Designing a minibinder against an Inhella S4 domain protein

An aspartate at the end of a helix places a negative charge beside a patch of leucines and valine on the target, an RNA-binding S4 domain-containing protein from Inhella. All structures and binding outcomes here are computed, and none comes from an experiment.

Target sequence: MNPDTFPLRGDHITLEALIKAADLNGQRELARAVIADGLVQVNGEVETRRGRKLRSGDVVQLGAAALRVVDGDPEQ

Starting binder, 91 residues: SEELEELIRELKRLIRRARKGARRSIRDGQEIMADPDLSPEERRALLQANQSIINAFILLYFGLRLLLKEAREEAGEDDEEEEEDEDEDED

Predicted complex (target, then binder):
């Protein structure tokens, strides 16, 4: 299954910011809690640091929702 | 009310159990990925079932946390109270 994409505006985004910005599973208010509770995976491994820097190619998963971080379009 | 306080206590307990179930299921998926004795077809089937189980626990966790928020608001509690770290996970 190919996850939806999340285009970067700069060279990275933190994990908490990604979950909030994408409104992953519609639970943006719980972003800090789900990260701290070990429910989020980055590249197939549990990540509990809300400040984890995500770059192009990184995949974030929470339950059925997944996003692949990709380079943004600097011209558009 | 005492009934509302009991509900809050039960919701916190259920959230902890849902968190534990989700974390265990995530670990199970990692073990399925690493198991050299599974055929590719067996691994795929087990990972699909495992992903469904993980998702079910996470949806339960979200629902319980929403109910807890509503119960705290009904009781007049602020969200600023920290979750207590209860040491009852070994019984």
């Amino acid at each position: 299954m190919n996850p939806d994409t999340f285009p970067l505006r700069g060279d990275h985004i933190t994990l908490e910011a990604l979950i909030k910005a994408a409104d992953l599973n519609g639970q943006r208010e719980l972003a800090r809690a789900v990260i701290a509770d070990g429910l989020v995976q980055v590249n197939g491994e549990v990540e509990t640091r809300r400040g984890r820097k995500l770059r192009s190619g990184d995949v974030v998963q929470l339950g059925a929702a997944a996003l692949r971080v990709v380079d943004g379009d600097p011209e558009q | 009310s005492e009934e509302l306080e009991e509900l809050i206590r039960e919701l916190k307990r259920l959230i902890r159990r849902a968190r534990k179930g989700a974390r265990r299921s995530i670990r199970d998926g990692q073990e399925i990925m690493a198991d050299p004795d599974l055929s590719p077809e067996e691994r795929r089937a087990l990972l699909q079932a495992n992903q469904s189980i993980i998702n079910a626990f996470i949806l339960l966790y979200f629902g319980l946390r929403l109910l807890l928020k509503e119960a705290r608001e009904e009781a007049g509690e602020d969200d600023e109270e920290e979750e207590e770290d209860e040491d009852e996970d070994e019984d």

The binder presents two helices to the target. Arg19 and Ile26 come from the first, while the second supplies Gln51, Asn55, Ile58, Tyr61, Phe62, Arg65 and Lys69. Each trial mutates the parent sequence, meaning the best design so far, and is compared with it. Residues are the binder's unless assigned to the target.

1. Problem: What follows from mutating alanine 22 to isoleucine and phenylalanine 62 to asparagine? Solution: Predicted binding falls sharply, and no reliable pose emerges. In the parent, Ala22 only grazes target Leu39, whereas Phe62 rests against target Asn25, Gln27, Leu30, Val34 and Leu62. A small polar amide probably covers that largely greasy patch poorly, although the added bulk at 22 may also matter.

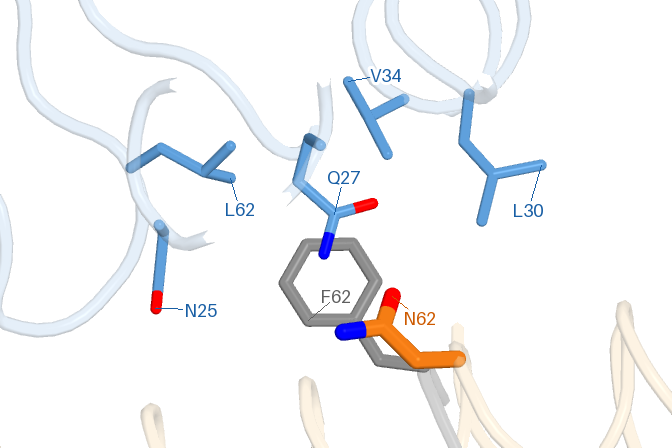
Phenylalanine 62 to asparagine near target Leu30, Val34 and Leu62, with the old side chain gray, the new one orange and target residues blue. The close-ups each come from a single predicted structure, whose polar contacts are dashed; only those that persist from model to model count as bonds in the text.

2. Problem: How does the binder fare with isoleucine 26 to glutamate, glutamine 30 to aspartate, tyrosine 61 to phenylalanine and phenylalanine 62 to methionine? Solution: It is predicted to bind far more weakly, with no dependable placement. Charge replaces the isoleucine lying on target Leu39 and Gln41, and position 61 gives up the hydroxyl that hydrogen-bonds to target Asp37. Either could be costly, but the four mutations cannot be separated.

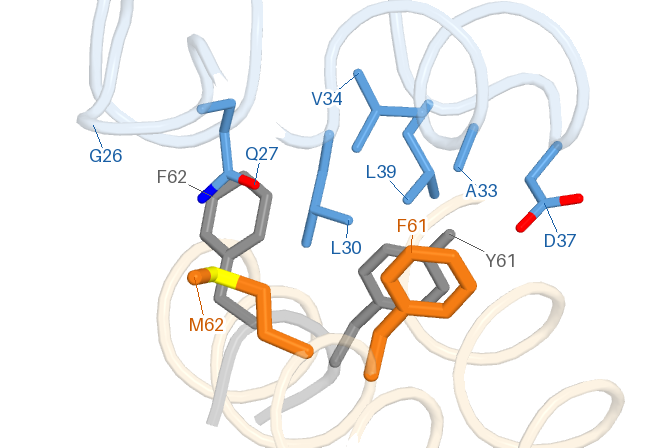
Phenylalanine 62 to methionine and tyrosine 61 to phenylalanine, near target Leu30, Val34 and Asp37.

3. Problem: What about isoleucine 26 to asparagine, tyrosine 61 to arginine, phenylalanine 62 to asparagine and arginine 65 to aspartate? Solution: Computed binding stays about level, so the parent sequence stands. The binder adopts a different pose, with Asn26 hydrogen-bonding to the backbone of target Leu39 and Gly63, and Arg61 forming a salt bridge to target Asp37. Positions 62 and 65 let go of target Leu30. Polar contacts seem to compensate for lost packing in this arrangement.

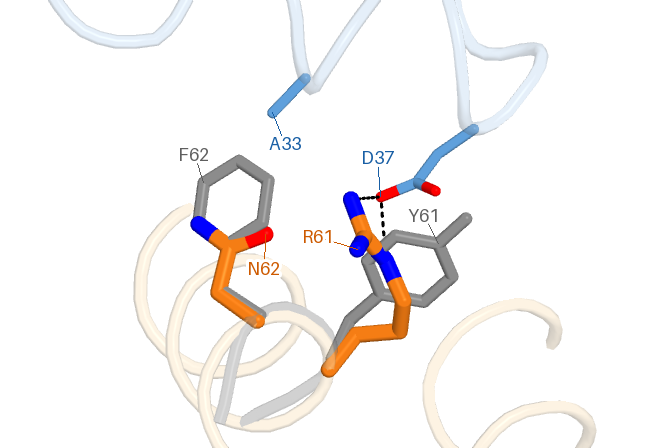
Tyrosine 61 to arginine and phenylalanine 62 to asparagine near target Ala33 and Asp37, with the old binder overlaid on the new pose.

4. Problem: What comes of arginine 19 to lysine, asparagine 55 to leucine, isoleucine 58 to valine and phenylalanine 62 to tyrosine? Solution: Computed binding goes down steeply, leaving the pose uncertain. Leucine cannot reproduce the side-chain hydrogen bonding of an asparagine, and Asn55 bonds to the backbone of target Ala64. Tyrosine also brings a hydroxyl toward a mostly nonpolar patch. Both are plausible causes, and neither is isolated.

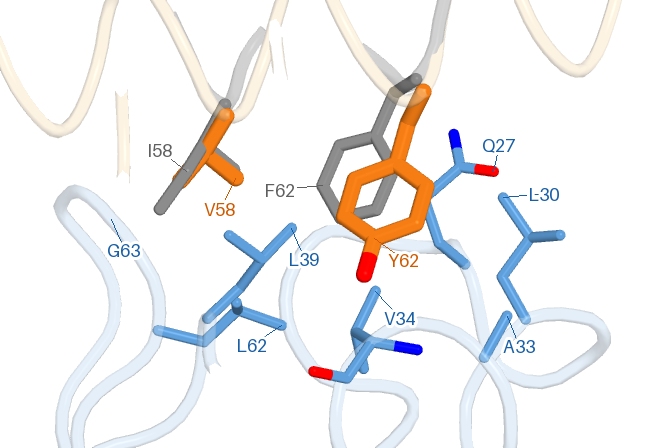
Phenylalanine 62 to tyrosine and isoleucine 58 to valine, overlaid on the parent's pose near target Leu30, Val34 and Leu62.

5. Problem: What is the effect of arginine 23 to valine with phenylalanine 62 to leucine? Solution: The variant is predicted to bind more weakly. Leucine keeps target Asn25, Leu30 and Val34 but no longer reaches target Gln27 or Leu62, while position 23 remains marginal. Shorter reach at 62 may outweigh a new hydrogen bond from Gln30 to the backbone of target Gly44.

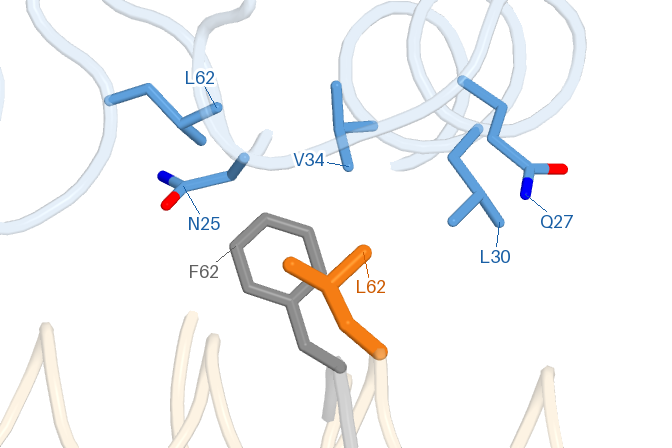
Phenylalanine 62 to leucine among target Asn25, Gln27, Leu30, Val34 and Leu62.

6. Problem: How do arginine 65 to tyrosine and lysine 69 to isoleucine change things? Solution: Computed binding goes up, and this becomes the parent sequence. Tyr65 lies across target Ala33 as well as Leu30, although Ile69 forfeits the salt bridge to target Glu29. Leu66 now meets target Leu30, and Tyr61 and Gln30 gain hydrogen bonds to the backbone of target Ala33 and Gly44, respectively. Broader coverage of the target helix apparently repays the lost charge pair.

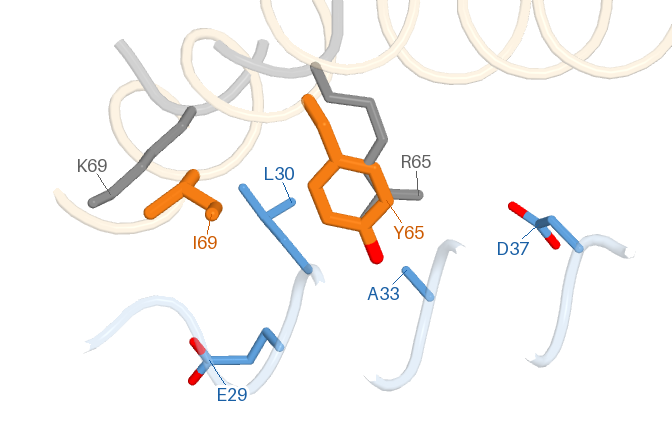
Arginine 65 to tyrosine and lysine 69 to isoleucine beside target Glu29, Leu30 and Ala33.

7. Problem: What happens with glutamine 51 to threonine and tyrosine 61 to methionine? Solution: Predicted binding is much weaker. Thr51 touches target Ala64, but Met61 lacks the tyrosine's hydrogen bonds to target Ala33 and Asp37 and its packing against target Val34. The pose shifts, pulling Phe62 off target Val34 and Leu66 off target Leu30. This suggests that Tyr61 helps position its neighbours.

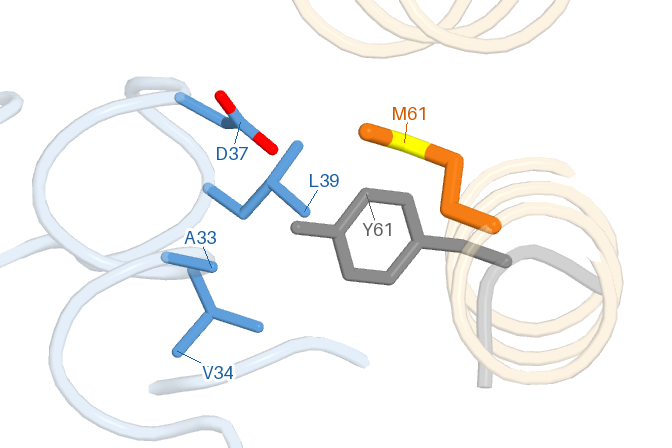
Tyrosine 61 to methionine near target Ala33, Val34, Asp37 and Leu39.

8. Problem: What results from isoleucine 26 to methionine, glutamine 51 to leucine, isoleucine 58 to valine and aspartate 79 to proline? Solution: The binder is predicted to bind more tightly, and all four mutations carry forward. Met26 still covers target Leu39 and Gln41, and Leu51 turns a glancing contact with target Ala64 into nonpolar packing. Val58 exchanges target Leu39 for Gly63, and Phe62 regains target Leu62. Pro79 makes no lasting contact. The helices may seat more snugly, though the credit is shared.

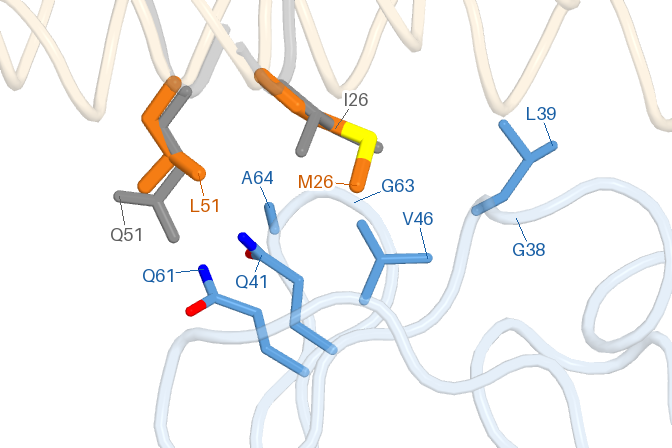
Isoleucine 26 to methionine and glutamine 51 to leucine near target Leu39, Gln41 and Ala64.

9. Problem: How does the design respond to arginine 19 to glutamate, leucine 66 to histidine, glutamate 81 to aspartate and glutamate 86 to phenylalanine? Solution: Computed binding drops heavily, with no trustworthy pose. Arg19 forms a salt bridge and a backbone hydrogen bond with target Asp37, which glutamate would probably repel. Histidine also puts a polar ring where Leu66 meets target Leu30. The other two positions lie in the binder's tail, without steady target contact.

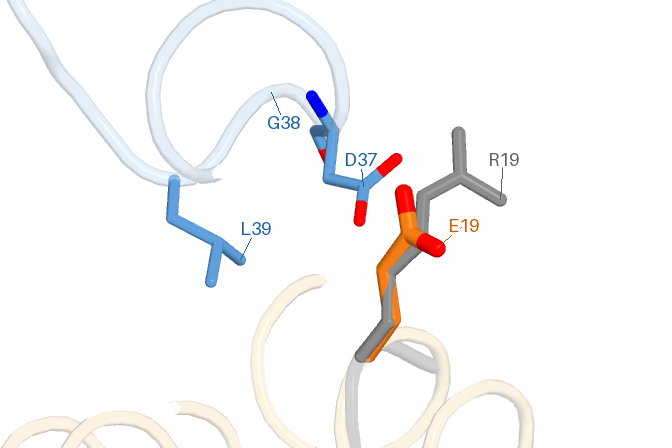
Arginine 19 to glutamate, overlaid on the parent's pose near target Asp37.

10. Problem: What follows from tyrosine 61 to glutamate, leucine 66 to phenylalanine, glutamate 81 to aspartate and aspartate 89 to glutamate? Solution: Far weaker binding is predicted, and the binder finds no convincing position. Glutamate would replace the ring on target Val34 and Leu39 with a like charge beside target Asp37. Phe66 might additionally crowd target Leu30, while the tail mutations preserve charge.

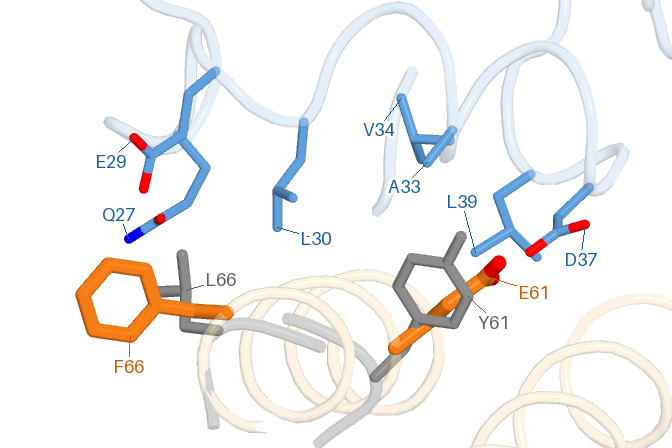
Tyrosine 61 to glutamate and leucine 66 to phenylalanine, overlaid on the parent's pose near target Leu30 and Asp37.

11. Problem: What do methionine 26 to alanine and tyrosine 61 to phenylalanine do? Solution: Computed binding goes down a long way, and the pose is unresolved. Alanine is probably too short to cover target Leu39 and Gln41. Phenylalanine keeps the ring but lacks the hydroxyl for hydrogen bonding at the target helix. Either loss, or both, could be responsible.

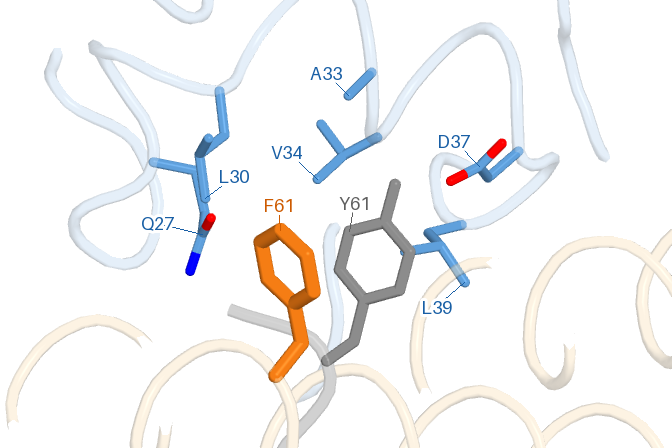
Tyrosine 61 to phenylalanine beside target Ala33, Val34, Asp37 and Leu39.

12. Problem: What about alanine 22 to phenylalanine, valine 58 to isoleucine, leucine 66 to valine and glutamate 90 to aspartate? Solution: The variant is predicted to bind much more weakly. Phe22 reaches target Leu39, but Met26 loses it. Ile58 and Asn55 both leave target Gly63, Val66 falls short of target Leu30, and Gln30 loses its bond to target Gly44. Extra bulk at 22 and 58 may prop the interface open.

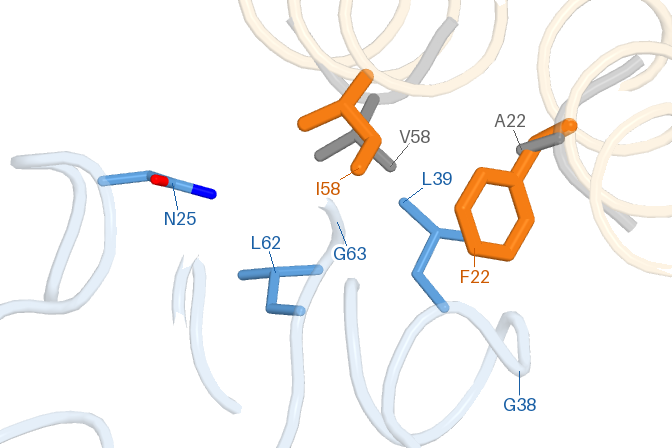
Valine 58 to isoleucine and alanine 22 to phenylalanine near target Leu39, Leu62 and Gly63.

13. Problem: What comes of arginine 19 to tyrosine, glutamine 30 to glutamate, leucine 51 to phenylalanine and aspartate 91 to serine? Solution: Predicted binding weakens greatly, with no credible pose. Tyrosine cannot form a salt bridge with target Asp37, and a charged glutamate cannot donate glutamine's hydrogen bond to target Gly44. Phe51 also adds bulk by target Ala64, so the cause remains ambiguous.

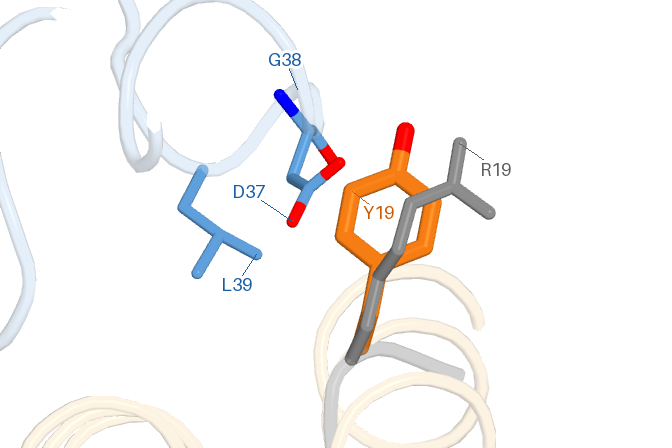
Arginine 19 to tyrosine, overlaid on the parent's pose near target Asp37, Gly38 and Leu39.

14. Problem: How does the binder fare with alanine 22 to phenylalanine, arginine 23 to phenylalanine, tyrosine 61 to valine and glutamate 88 to arginine? Solution: Computed binding is far lower, and no placement is reliable. Valine has neither the reach nor the hydroxyl that Tyr61 offers target Ala33 and Asp37. Two new rings may also crowd the target loop around Gly38 and Leu39.

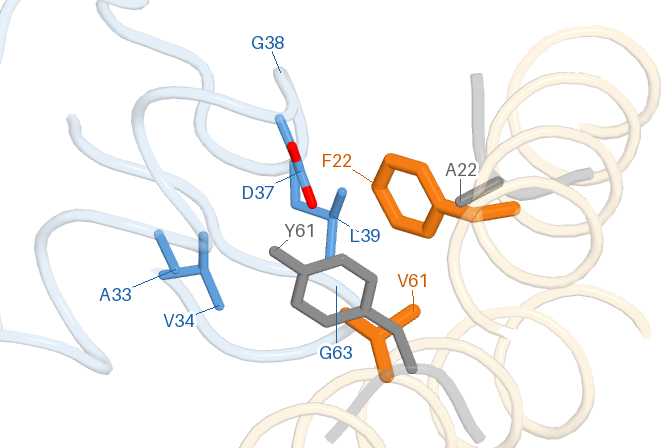
Tyrosine 61 to valine and alanine 22 to phenylalanine near target Val34, Asp37 and Leu39.

15. Problem: What is the effect of methionine 26 to isoleucine with valine 58 to isoleucine? Solution: Computed binding goes down. Ile26 keeps target Leu39 but loses Gln41, and Ile58 keeps target Leu62 but loses Gly63. Because this reverses part of trial 8, it supports Met26 and Val58 as a pair, without distinguishing between them.

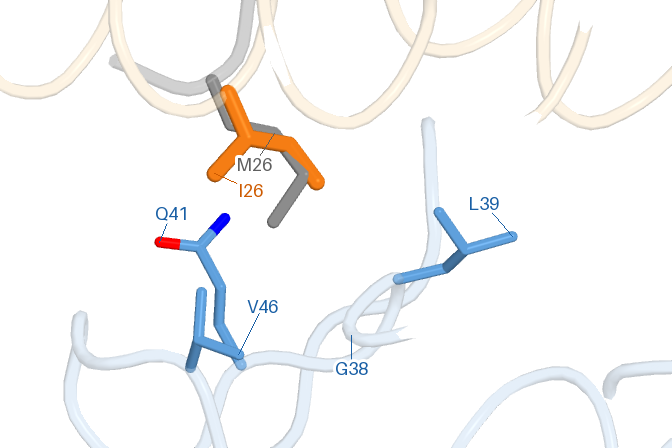
Methionine 26 to isoleucine near target Leu39 and Gln41.

16. Problem: What happens with arginine 19 to lysine and arginine 23 to isoleucine? Solution: The design is predicted to bind more weakly. Lys19 retains the salt bridge to target Asp37 but not the hydrogen bond to its backbone, while position 23 still only brushes the target. Arginine's broad guanidinium group may serve both roles better, although losing the charge at 23 could contribute.

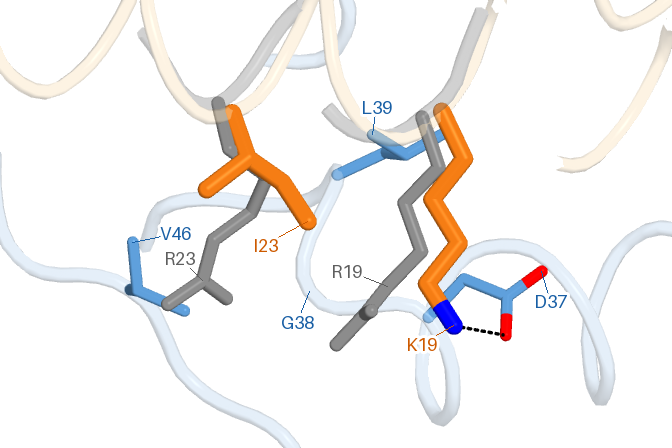
Arginine 19 to lysine and arginine 23 to isoleucine beside target Asp37, Gly38 and Leu39.

17. Problem: What do glutamine 30 to serine and glutamate 84 to arginine do? Solution: Predicted binding is essentially unchanged, and the parent sequence is kept. Ser30 gives up the hydrogen bond to target Gly44, and position 84 has no steady contact before or after. That peripheral bond appears dispensable.

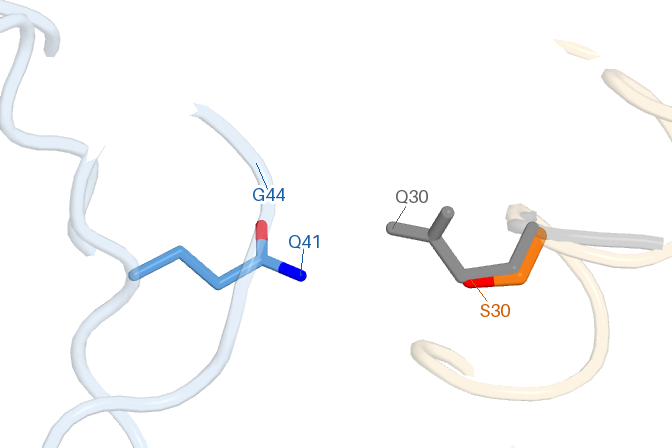
Glutamine 30 to serine near target Gln41 and Gly44.

18. Problem: What results from isoleucine 8 to arginine with phenylalanine 62 to methionine? Solution: Computed binding goes up, and both mutations are kept. Met62 holds target Leu30 and Leu62 while releasing Asn25 and Val34. Tyr61 now packs against target Ala33, and Tyr65 hydrogen-bonds to target Glu29. Flexible methionine may let the tyrosines settle, a benefit unavailable in trial 2, which has neither. Arg8 makes no steady target contact, so any part it plays is unexplained.

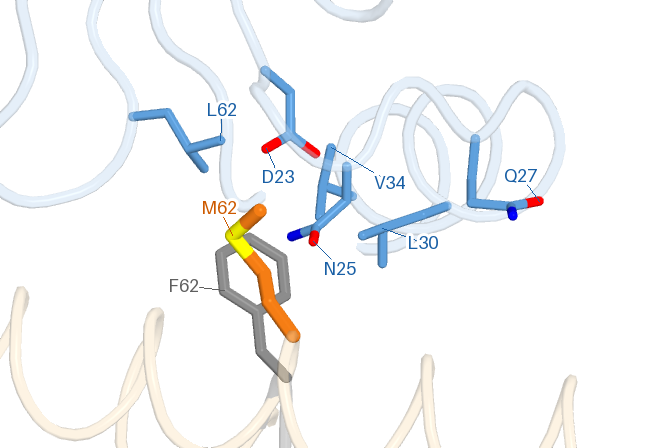
Phenylalanine 62 to methionine among target Asn25, Leu30, Val34 and Leu62.

The design from trial 18 is the best overall, with a confidently modelled interface and far tighter predicted binding than the start.

Final sequence: SEELEELRRELKRLIRRARKGARRSMRDGQEIMADPDLSPEERRALLQANLSIINAFVLLYMGLYLLLIEAREEAGEDPEEEEEDEDEDED

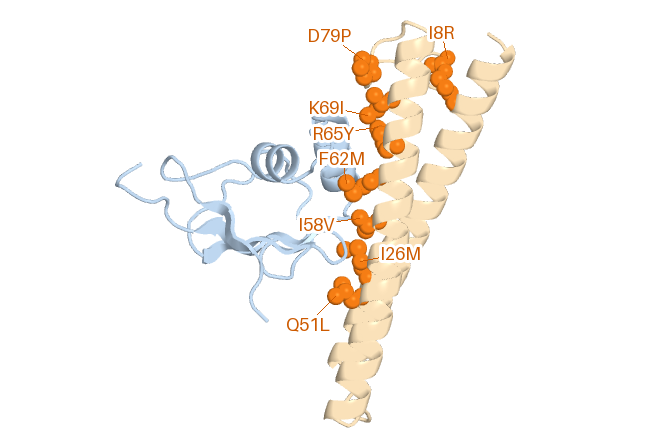
The final complex, with the target pale blue, the binder pale orange and side chains that differ from the start as orange spheres.

The predictions favor a binder that meets target Asp37 with both Arg19 and Tyr61, the tyrosine also covering target Ala33, Val34 and Leu39. Around target Leu30 they favor nonpolar packing from Met62, Tyr65 and Leu66, with Tyr65, Ile69 and Arg72 meeting target Glu29. Long, flexible Met26 suits target Leu39 and Gln41, and Arg23 bonds to the backbone of target Gly38. Along target Leu62, Gly63 and Ala64, the favored set is compact Val58, hydrogen-bonding Asn55 and nonpolar Leu51.

In this pose, the predictions argue against acidic side chains facing target Asp37, replacing Tyr61, bulk at 22, and small or polar residues at 26, 62 and 66. These cautions all come from combined mutations, so they describe patterns more firmly than the cost of any single change.